# An antibody Fv against a bacterial lipocalin-like protein

The target is a bacterial lipocalin-like domain-containing protein. Its binding site spans strands and loops, mixing hydrophobic side chains with polar and acidic ones.

Target sequence: MATYYPLAAGNEWQYKQKDGSTYVNKVTAANGNEYQMHNSAANTSSTMKLEGQKYIMDALEAGNFQQWLGNDLNNGDSWEIKFKANGLDCILIMTVKDTNTTKEVEGKTYNNVLFIEAENKIVMNGTIMPLNFFTQYYYADGVGLVLTTSSAGDIHALVSYKLI

Starting Fv: VH: QITLKESGPTLVKPTQTLTLTCTFSGFSLSAIERFISWIRQPPGKALEWLALILPENKKLNNPSLKSRLTVTKDTSKNQVVLTMTNMDPVDTATYYCARSGAFQPLKYWGQGTLVTVSS VL: DIQMTQSPSSLSTSVGDRVTITCRASQGIDKSLAWYQQKPGKAPKLLIYEASNLASGVASRFSGSGSGTDFTFTISSLQPEDVATYFCQQDDEAPLTFGQGTKLEIK

This is the structural model for those sequences.
């Protein structure tokens, strides 16, 4: 069974952005199946819960725990994350695009990569409207998130990591 | 590092059109972190939210001002532009742009620019 | 529009004292409430989001509680650098709206 996000207190991942600046995502604490996550760029914390093969996280709205990721996903699997932001009802649609691709990131080749694309929508005047903003997440088995890209040209590339 | 800075005139005459530019930097992992608000604060008074600009030029204006407001985004320059027509002395305020953080509304603020509307 | 009402409008107290400020929403907003600190001539600074979550880099003497319509902001032990105006803001429903603020001073 794949492990697309290894969780243990002390695990960390360093990413480089398009402008060359870097930041760290770190597992800062573990308590049972609950893990505290910290992002040094935004200086934000969130909680990830591992329930069987599913990663349940309040990634988009504090305290709003929904499936973010899974180790047992298949091509074409899709799920919604509903949340509020800035007084708007928002919907993130996650779609598995490939369960086994290869990515070269910062000179290193990662095999067994899970590719998920997220589409952003909002509810406006009772109508669901696409924002035409897409985010691509690439998770390498045994490593974690190795690359994030967006339709706006964002690139967050893994440059180093430490797993306990 | 996420930053925002407002620029534009500090003095306008009644009936003139105000144009303010918000220049921002920093990278975003999600669409919600690209939500940019314009907010104003008259001297000694409460903050008033003016408008929100979203990815792909989607926008939402405060209904009380919607016929006077235009918000546009220049993606090539990381800029959002507020245009407000028919300025009146009651529109004298410090104008801010602000950007959402992950789960945190209005986390990143510019320093603000005072706009005085006077004959 | 959701109206936010703060109490008190001003407060003068001593260093080390516990400070409590309340905010009431005109309709239920679940936990969609933030608290900000604003010093003269400066932009607001986010302290608390989602009613009770401390923003990163914010001192632990600040806290928030509540849900629905009634919310409380607390400074457990007032420090000299906490002199500022504090206000709440809802993000449950656009347009985003703010409380009128509470001016905090030291005796």
């Amino acid at each position: 069974m794949a492990t697309y996000y290894p969780l243990a207190a002390g695990n960390e991942w360093q990413y480089k952005q398009k402008d060359g600046s870097t930041y760290v995502n770190k597992v800062t604490a573990a308590n049972g199946n609950e893990y505290q996550m910290h992002n040094s760029a935004a200086n934000t914390s969130s909680t990830m819960k591992l329930e069987g093969q599913k990663y349940i996280m309040d990634a988009l709205e504090a305290g709003n725990f929904q499936q973010w990721l899974g180790n047992d996903l298949n091509n074409g699997d899709s799920w919604e994350i509903k949340f509020k932001a800035n007084g708007l009802d928002c919907i993130l649609i996650m779609t598995v695009k490939d369960t086994n691709t290869t990515k070269e990131v910062e000179g290193k080749t990662y095999n067994n990569v899970l590719f998920i694309e997220a589409e952003n929508k909002i509810v406006m005047n009772g109508t669901i409207m696409p924002l035409n903003f897409f985010t691509q997440y690439y998770y390498a088995d045994g490593v974690g998130l190795v690359l994030t890209t967006s339709s706006a040209g964002d690139i967050h590339a893994l440059v180093s990591y430490k797993l306990i | 590092q996420i930053t925002l800075k407002e620029s534009g005139p500090t003095l306008v005459k009644p009936t003139q059109t105000l144009t303010l530019t918000c220049t921002f930097s920093g990278f975003s992992l999600s669409a919600i972190e690209r939500f940019i608000s314009w907010i104003r604060q008259p001297p000694g008074k409460a903050l008033e939210w003016l408008a929100l600009i979203l990815p792909e030029n989607k926008k939402l204006n405060n209904p009380s001002l919607k016929s006077r407001l235009t918000v546009t985004k220049d993606t090539s320059k990381n800029q959002v532009v507020l245009t407000m027509t028919n300025m009146d002395p009651v529109d004298t305020a410090t104008y801010y742009c602000a950007r959402s953080g992950a789960f945190q509304p209005l986390k990143y603020w510019g320093q603000g620019t005072l706009v005085t509307v006077s004959s | 529009d959701i109206q936010m009402t703060q109490s008190p409008s001003s407060l003068s107290t001593s260093v080390g004292d516990r400070v409590t400020i309340t905010c009431r929403a005109s309709q239920g907003i679940d936990k969609s409430l933030a608290w900000y600190q604003q010093k003269p001539g400066k932009a607001p600074k986010l302290l608390i989001y989602e009613a009770s979550n401390l923003a990163s880099g914010v001192a632990s003497r600040f806290s928030g509680s509540g849900s629905g319509t009634d919310f409380t902001f607390t400074i457990s032990s007032l420090q000299p650098e906490d002199v500022a105006t504090y206000f709440c803001q809802q993000d449950d429903e656009a347009p985003l709206t703010f409380g009128q603020g509470t001016k905090l001073e030291i005796k």

H: and L: mark the binder's heavy and light chains, and unprefixed residues belong to the target. Numbering is sequential along each chain. All structures and outcomes here are computed, not measured.

## CDR-H1 and CDR-H2

Variant 1 puts arginine in place of H:Ser28, which grazes Asp154 and His156, and methionine in place of H:Pro55, which rests on Leu131 and Phe133. The predicted outcome is a large loss of affinity. No reliable pose emerges to show which substitution is responsible.

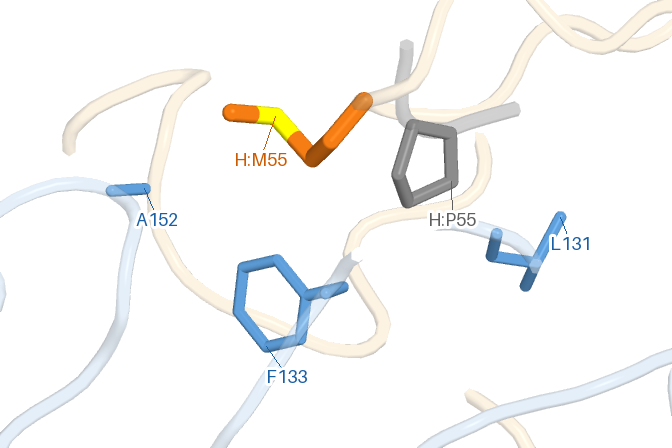
Methionine at H:55 near Leu131 and Phe133, overlaid on the earlier pose, with the old side chain gray, the new orange and target residues blue. Only one of the repeated predictions is pictured each time, with dashes for its possible hydrogen bonds; the text goes by what most predictions agree on, which may be fewer bonds.

Variant 2 has tyrosine in place of H:Phe27, which contacts Gln17, and lysine in place of the lightly engaged H:Ser28. For this pair, predicted binding gets much worse, and the pose is uncertain. Both variants put a long, positive side chain at H:28, which may fit poorly there.

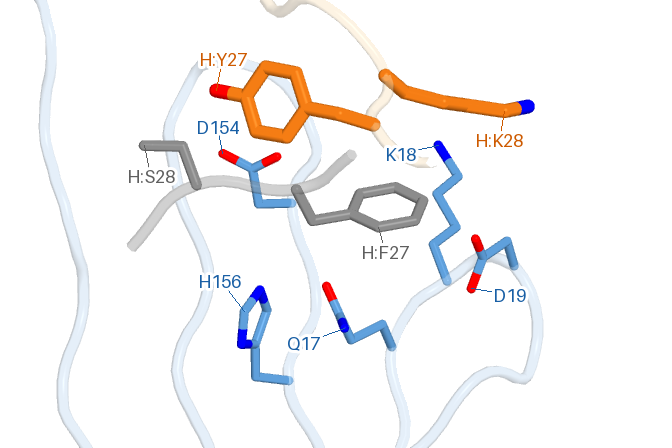
Tyrosine at H:27 and lysine at H:28, overlaid on the earlier pose near Gln17, Asp154 and His156.

Variant 3 places serine at H:Phe27, beside Gln17, and glutamine at H:Leu52, against Leu88. It is predicted to associate about as readily as the starting design. Both new residues make only faint contact, but H:Leu54 reaches Ile122 and H:Leu60 reaches Leu88, perhaps compensating.

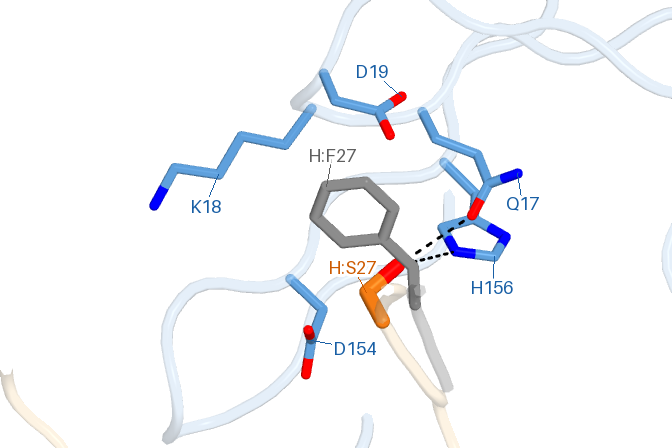
Serine in place of H:Phe27, near Gln17, Asp154 and His156.

## CDR-H3, the light chain and neighboring loops

Variant 4 has serine in place of H:Leu60, which lies against Met124, and asparagine in place of H:Ser100, which hydrogen-bonds to Asn86. So edited, the binder is expected to bind about as strongly. The Asn86 bond persists, and a new bond from H:Glu56 to Asn132 may offset looser Met124 contact.

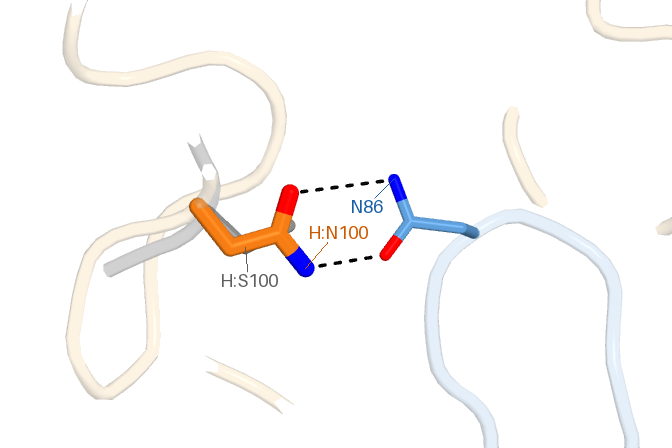
Asparagine in place of H:Ser100, beside Asn86.

Variant 5 puts isoleucine in place of H:Arg34, which touches Phe133 and salt-bridges to Asp154, and aspartate in place of L:Glu93, which grazes Gly87. The modelled interface binds about the same. H:Ile34 keeps the Phe133 contact, suggesting that the salt bridge is dispensable here.

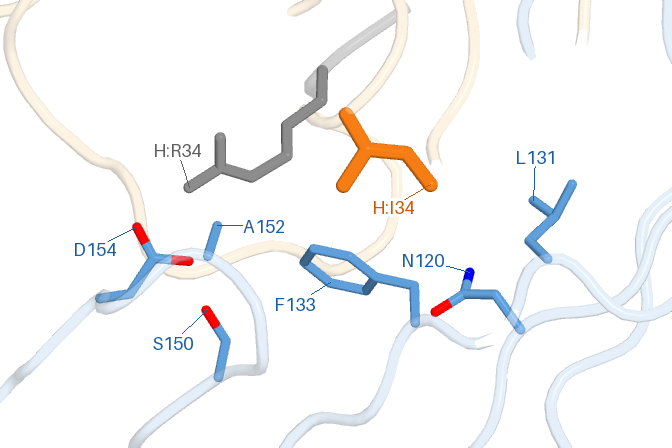
Isoleucine in place of H:Arg34, near Phe133 and Asp154.

Variant 6 has glutamine in place of H:Ser100, the partner of Asn86, and histidine in place of L:Asp91, which shares a backbone hydrogen bond with Gly87. Given these, the binder is predicted to bind much as before. Glutamine's amide preserves the Asn86 bond, and losing the Gly87 bond appears tolerable.

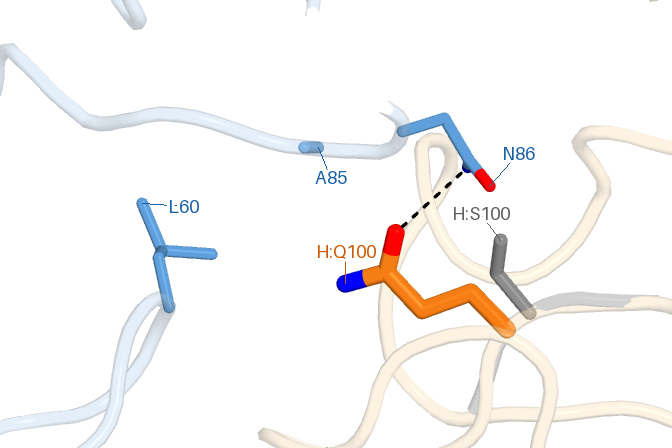
Glutamine in place of H:Ser100, near Ala85 and Asn86.

Variant 7 has proline in place of H:Lys107, which lacks lasting target contact, and tryptophan in place of framework residue L:Tyr49, against Ala62. The predicted outcome is essentially unchanged affinity. Proline also stays clear, and either aromatic ring seems able to cover Ala62.

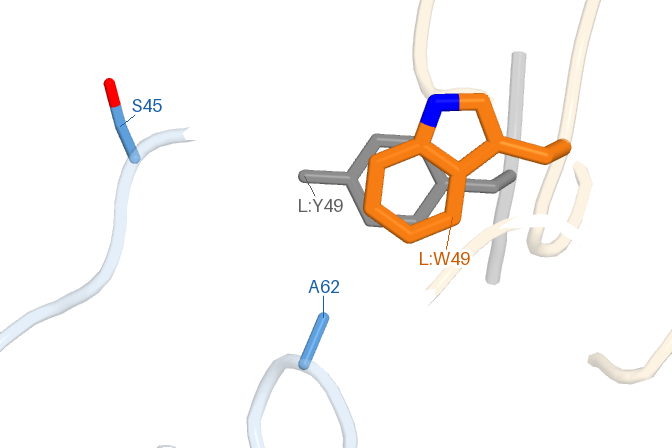
Tryptophan in place of L:Tyr49, near Ser45 and Ala62.

## The hydrophobic patches and their edges

Variant 8 puts proline in place of H:Ile32, which sits on Phe83 and Ala85, and valine in place of H:Arg34, the partner of Phe133 and Asp154. Here, predicted binding gets far worse, with no dependable pose. Proline may distort the loop, or valine may be too short to do what isoleucine does at H:34.

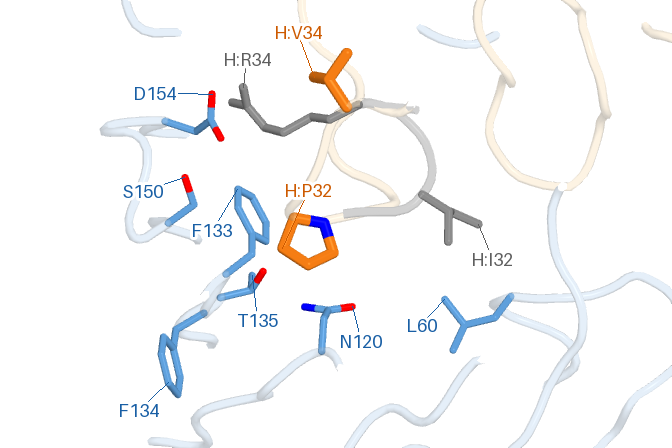
Proline at H:32 and valine at H:34, overlaid on the earlier pose near Phe133 and Asp154.

Variant 9 has isoleucine in place of H:Leu54, against Leu88 and Leu131, and leucine in place of L:Asp91, bonded to Gly87. It is predicted to associate less readily than the starting design, still the best so far. L:Leu91 keeps its backbone bond, but L:Ala94 loses its own to Gly87. H:Ile54 only skims the hydrophobic patch, possibly because it branches closer to the backbone.

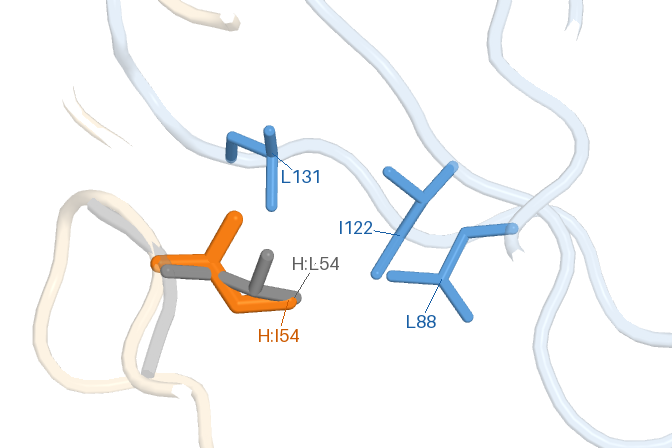
Isoleucine in place of H:Leu54, near Leu88, Ile122 and Leu131.

Variant 10 has phenylalanine in place of H:Ser30, which grazes Phe133, and asparagine in place of H:Glu56, against Leu131 and Asn132. With these substitutions, the binder is expected to bind more strongly, and both carry forward. H:Phe30 meets Leu60 and Trp68, while H:Asn56 keeps Leu131 and hydrogen-bonds to the Pro130 backbone. Nonpolar burial and the new bond could both contribute.

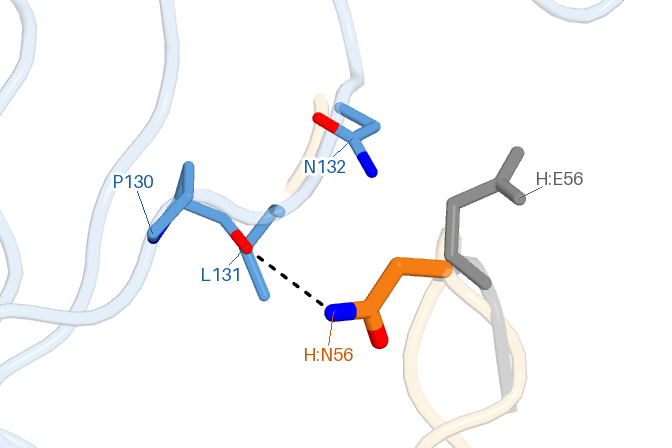
Asparagine in place of H:Glu56, near Pro130, Leu131 and Asn132.

Variant 11 returns serine in place of H:Phe30, against Leu60 and Trp68, and puts glycine in place of L:Ser32, which brushes Lys84. The modelled interface binds worse than that of variant 10. H:Ser30 no longer reaches those partners, L:Gly32 makes no lasting contact, and H:Phe27 loses contacts it had acquired with Tyr23, Ala41 and Ala42. The missing ring is the likelier cause, though it is not tested alone.

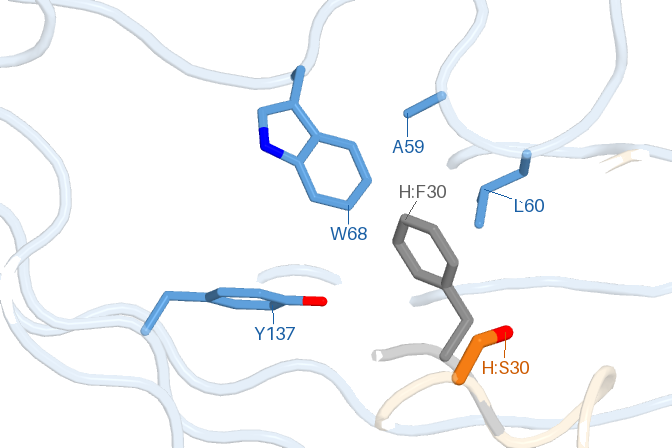
Serine in place of H:Phe30, near Leu60 and Trp68.

Variant 12 places phenylalanine at H:Leu54, now against Leu131, threonine at L:Ser32, near Lys84, and aspartate at L:Ser56, hydrogen-bonded to Asn43. Given these, the binder is predicted to bind much like variant 10. The ring also covers Leu88, Ile122, Met124 and Met129, and L:Asp56 bonds to the Thr44 and Ser45 backbones. These richer contacts do not explain the flat result.

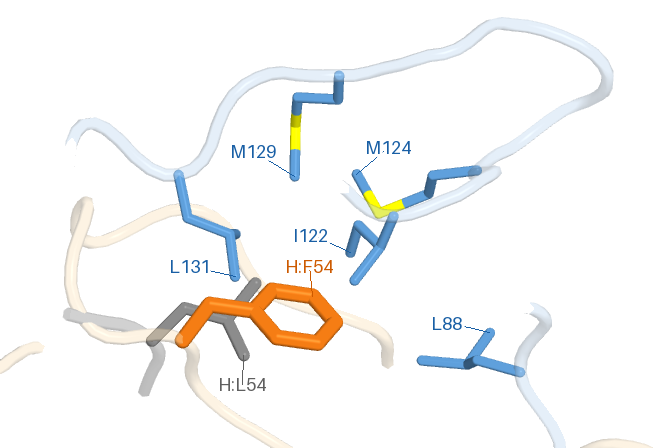
Phenylalanine in place of H:Leu54, among Leu88, Ile122, Met124, Met129 and Leu131.

## Across the heavy-chain loops

Variant 13 puts tyrosine in place of both H:Leu60, now only brushing Leu88 and Met124, and H:Phe103, which lies along Ala59 through Ala62. The predicted outcome is no appreciable change in affinity, so variant 10 stays. H:Tyr103 adds Ser46 contact and a hydrogen bond to the Asp58 backbone, which may merely repay the cost of stripping water from its hydroxyl.

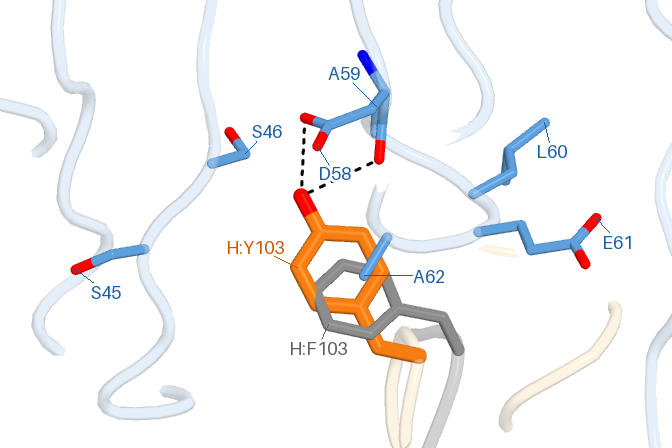
Tyrosine in place of H:Phe103, near Ser46 and Asp58 through Ala62.

Variant 14 repeats both tyrosines and adds serine in place of H:Gly101, which has no stable target contact. For this combination, predicted binding gets better, and all three carry forward. H:Ser101 only grazes Thr44, but H:Tyr103 now bonds to both the backbone and side chain of Asp58. Comparison with variant 13 credits the serine in this background, perhaps because replacing flexible glycine steadies the loop.

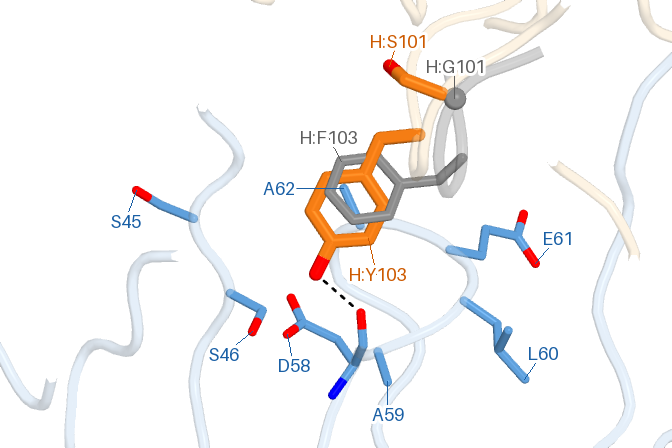
Tyrosine at H:103 and serine at H:101, with Ser45, Ser46 and Asp58 through Ala62.

Variant 15 has histidine in place of H:Phe27, now against Tyr23, Asn39, Ala41, Ala42 and His156. Aspartate replaces H:Ser28, whose backbone bonds to His156, and asparagine replaces H:Tyr60, near Met124. It is predicted to associate far less readily than variant 14. H:Asn60 settles on Met124, but H:27 and H:28 lose those contacts. Histidine may be too polar for the ring's new setting, and Asp154 may repel the aspartate.

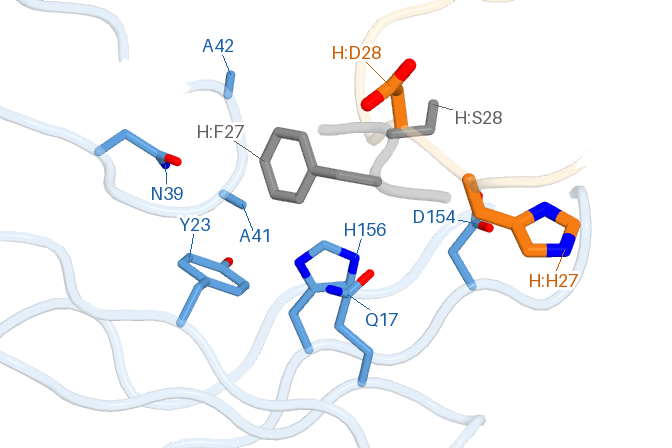
Histidine at H:27 and aspartate at H:28, near Tyr23, Asp154 and His156.

Variant 16 has threonine in place of H:Lys59, which skims Met124, and asparagine in place of H:Ser100, bonded to Asn86. So edited, the binder is expected to bind more strongly, becoming the best design so far. The Asn86 bond remains, H:Leu29 gains His156, H:Phe35 trades Asn86 for Cys90, and H:Leu54 gains Ile122, although H:Tyr103 loses its Asp58 bonds. Repacking may explain the gain. Since variant 4 also carries H:Asn100 without improving, neither substitution earns sole credit.

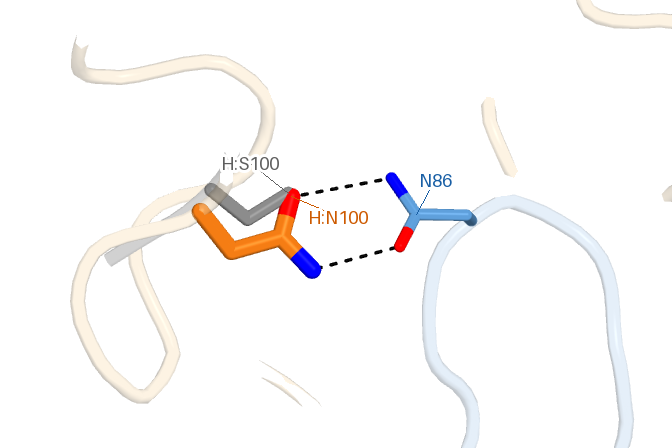
Asparagine in place of H:Ser100, with Asn86.

Variant 17 places serine at H:Phe30, against Leu60 and Trp68; valine at H:Arg34, which engages Phe133, Ala152 and Asp154; and leucine at H:Ser101, which brushes Ala42 and Thr44. The modelled interface binds far worse than that of variant 16. Leucine fits against Ala42 and Thr44, but H:Ser30 makes only glancing contacts and H:Val34 disengages. A weakened CDR-H1 probably outweighs the added packing.

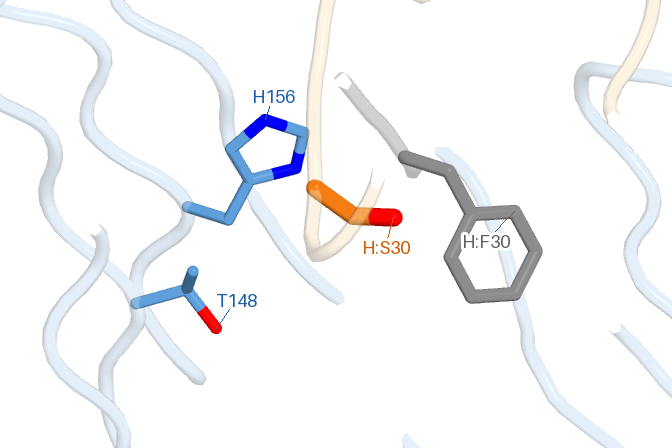
Serine in place of H:Phe30, near Thr148 and His156, with the earlier binder overlaid on the new pose.

## The whole interface

Variant 16 is the best overall, with far better predicted binding than the start. It carries H:Phe30, H:Asn56, H:Thr59, H:Tyr60, H:Asn100, H:Ser101 and H:Tyr103, and its light chain is unchanged.

Final Fv: VH: QITLKESGPTLVKPTQTLTLTCTFSGFSLFAIERFISWIRQPPGKALEWLALILPNNKTYNNPSLKSRLTVTKDTSKNQVVLTMTNMDPVDTATYYCARNSAYQPLKYWGQGTLVTVSS VL: DIQMTQSPSSLSTSVGDRVTITCRASQGIDKSLAWYQQKPGKAPKLLIYEASNLASGVASRFSGSGSGTDFTFTISSLQPEDVATYFCQQDDEAPLTFGQGTKLEIK

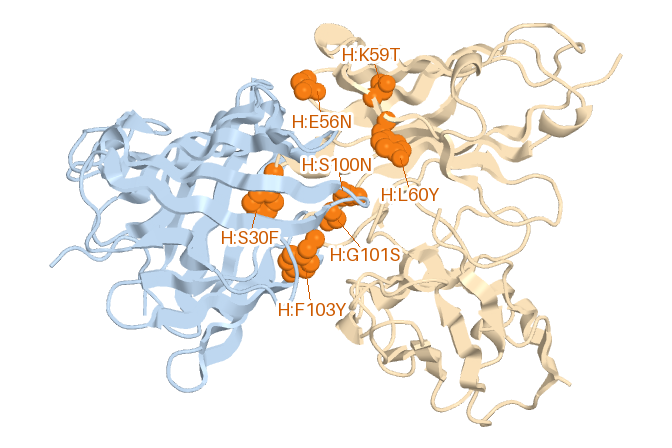
The final complex, with the target pale blue, the binder pale orange and substituted side chains as orange spheres.

The predictions favor a largely hydrophobic CDR-H1: aromatic rings at H:30 against Leu60 and Trp68 and at H:27 against Tyr23, isoleucine at H:32 on Phe83, and enough length at H:34 to reach Phe133. In CDR-H2, they favor H:Leu54 and H:Pro55 around Leu131, with an amide at H:56 for the Pro130 backbone. In CDR-H3, they favor a hydrogen-bonding side chain at H:100 for Asn86, and serine at H:101 alongside tyrosine at H:103. The light chain supplies backbone bonds to Gly87 and a salt bridge from L:Asp92 to Lys84.

They disfavor designs with either charge at H:28, proline at H:32, valine at H:34, isoleucine at H:54 or a return to serine at H:30. Each of these comes with other substitutions, so the individual warnings are inferences. Added contacts alone do not assure better predicted binding.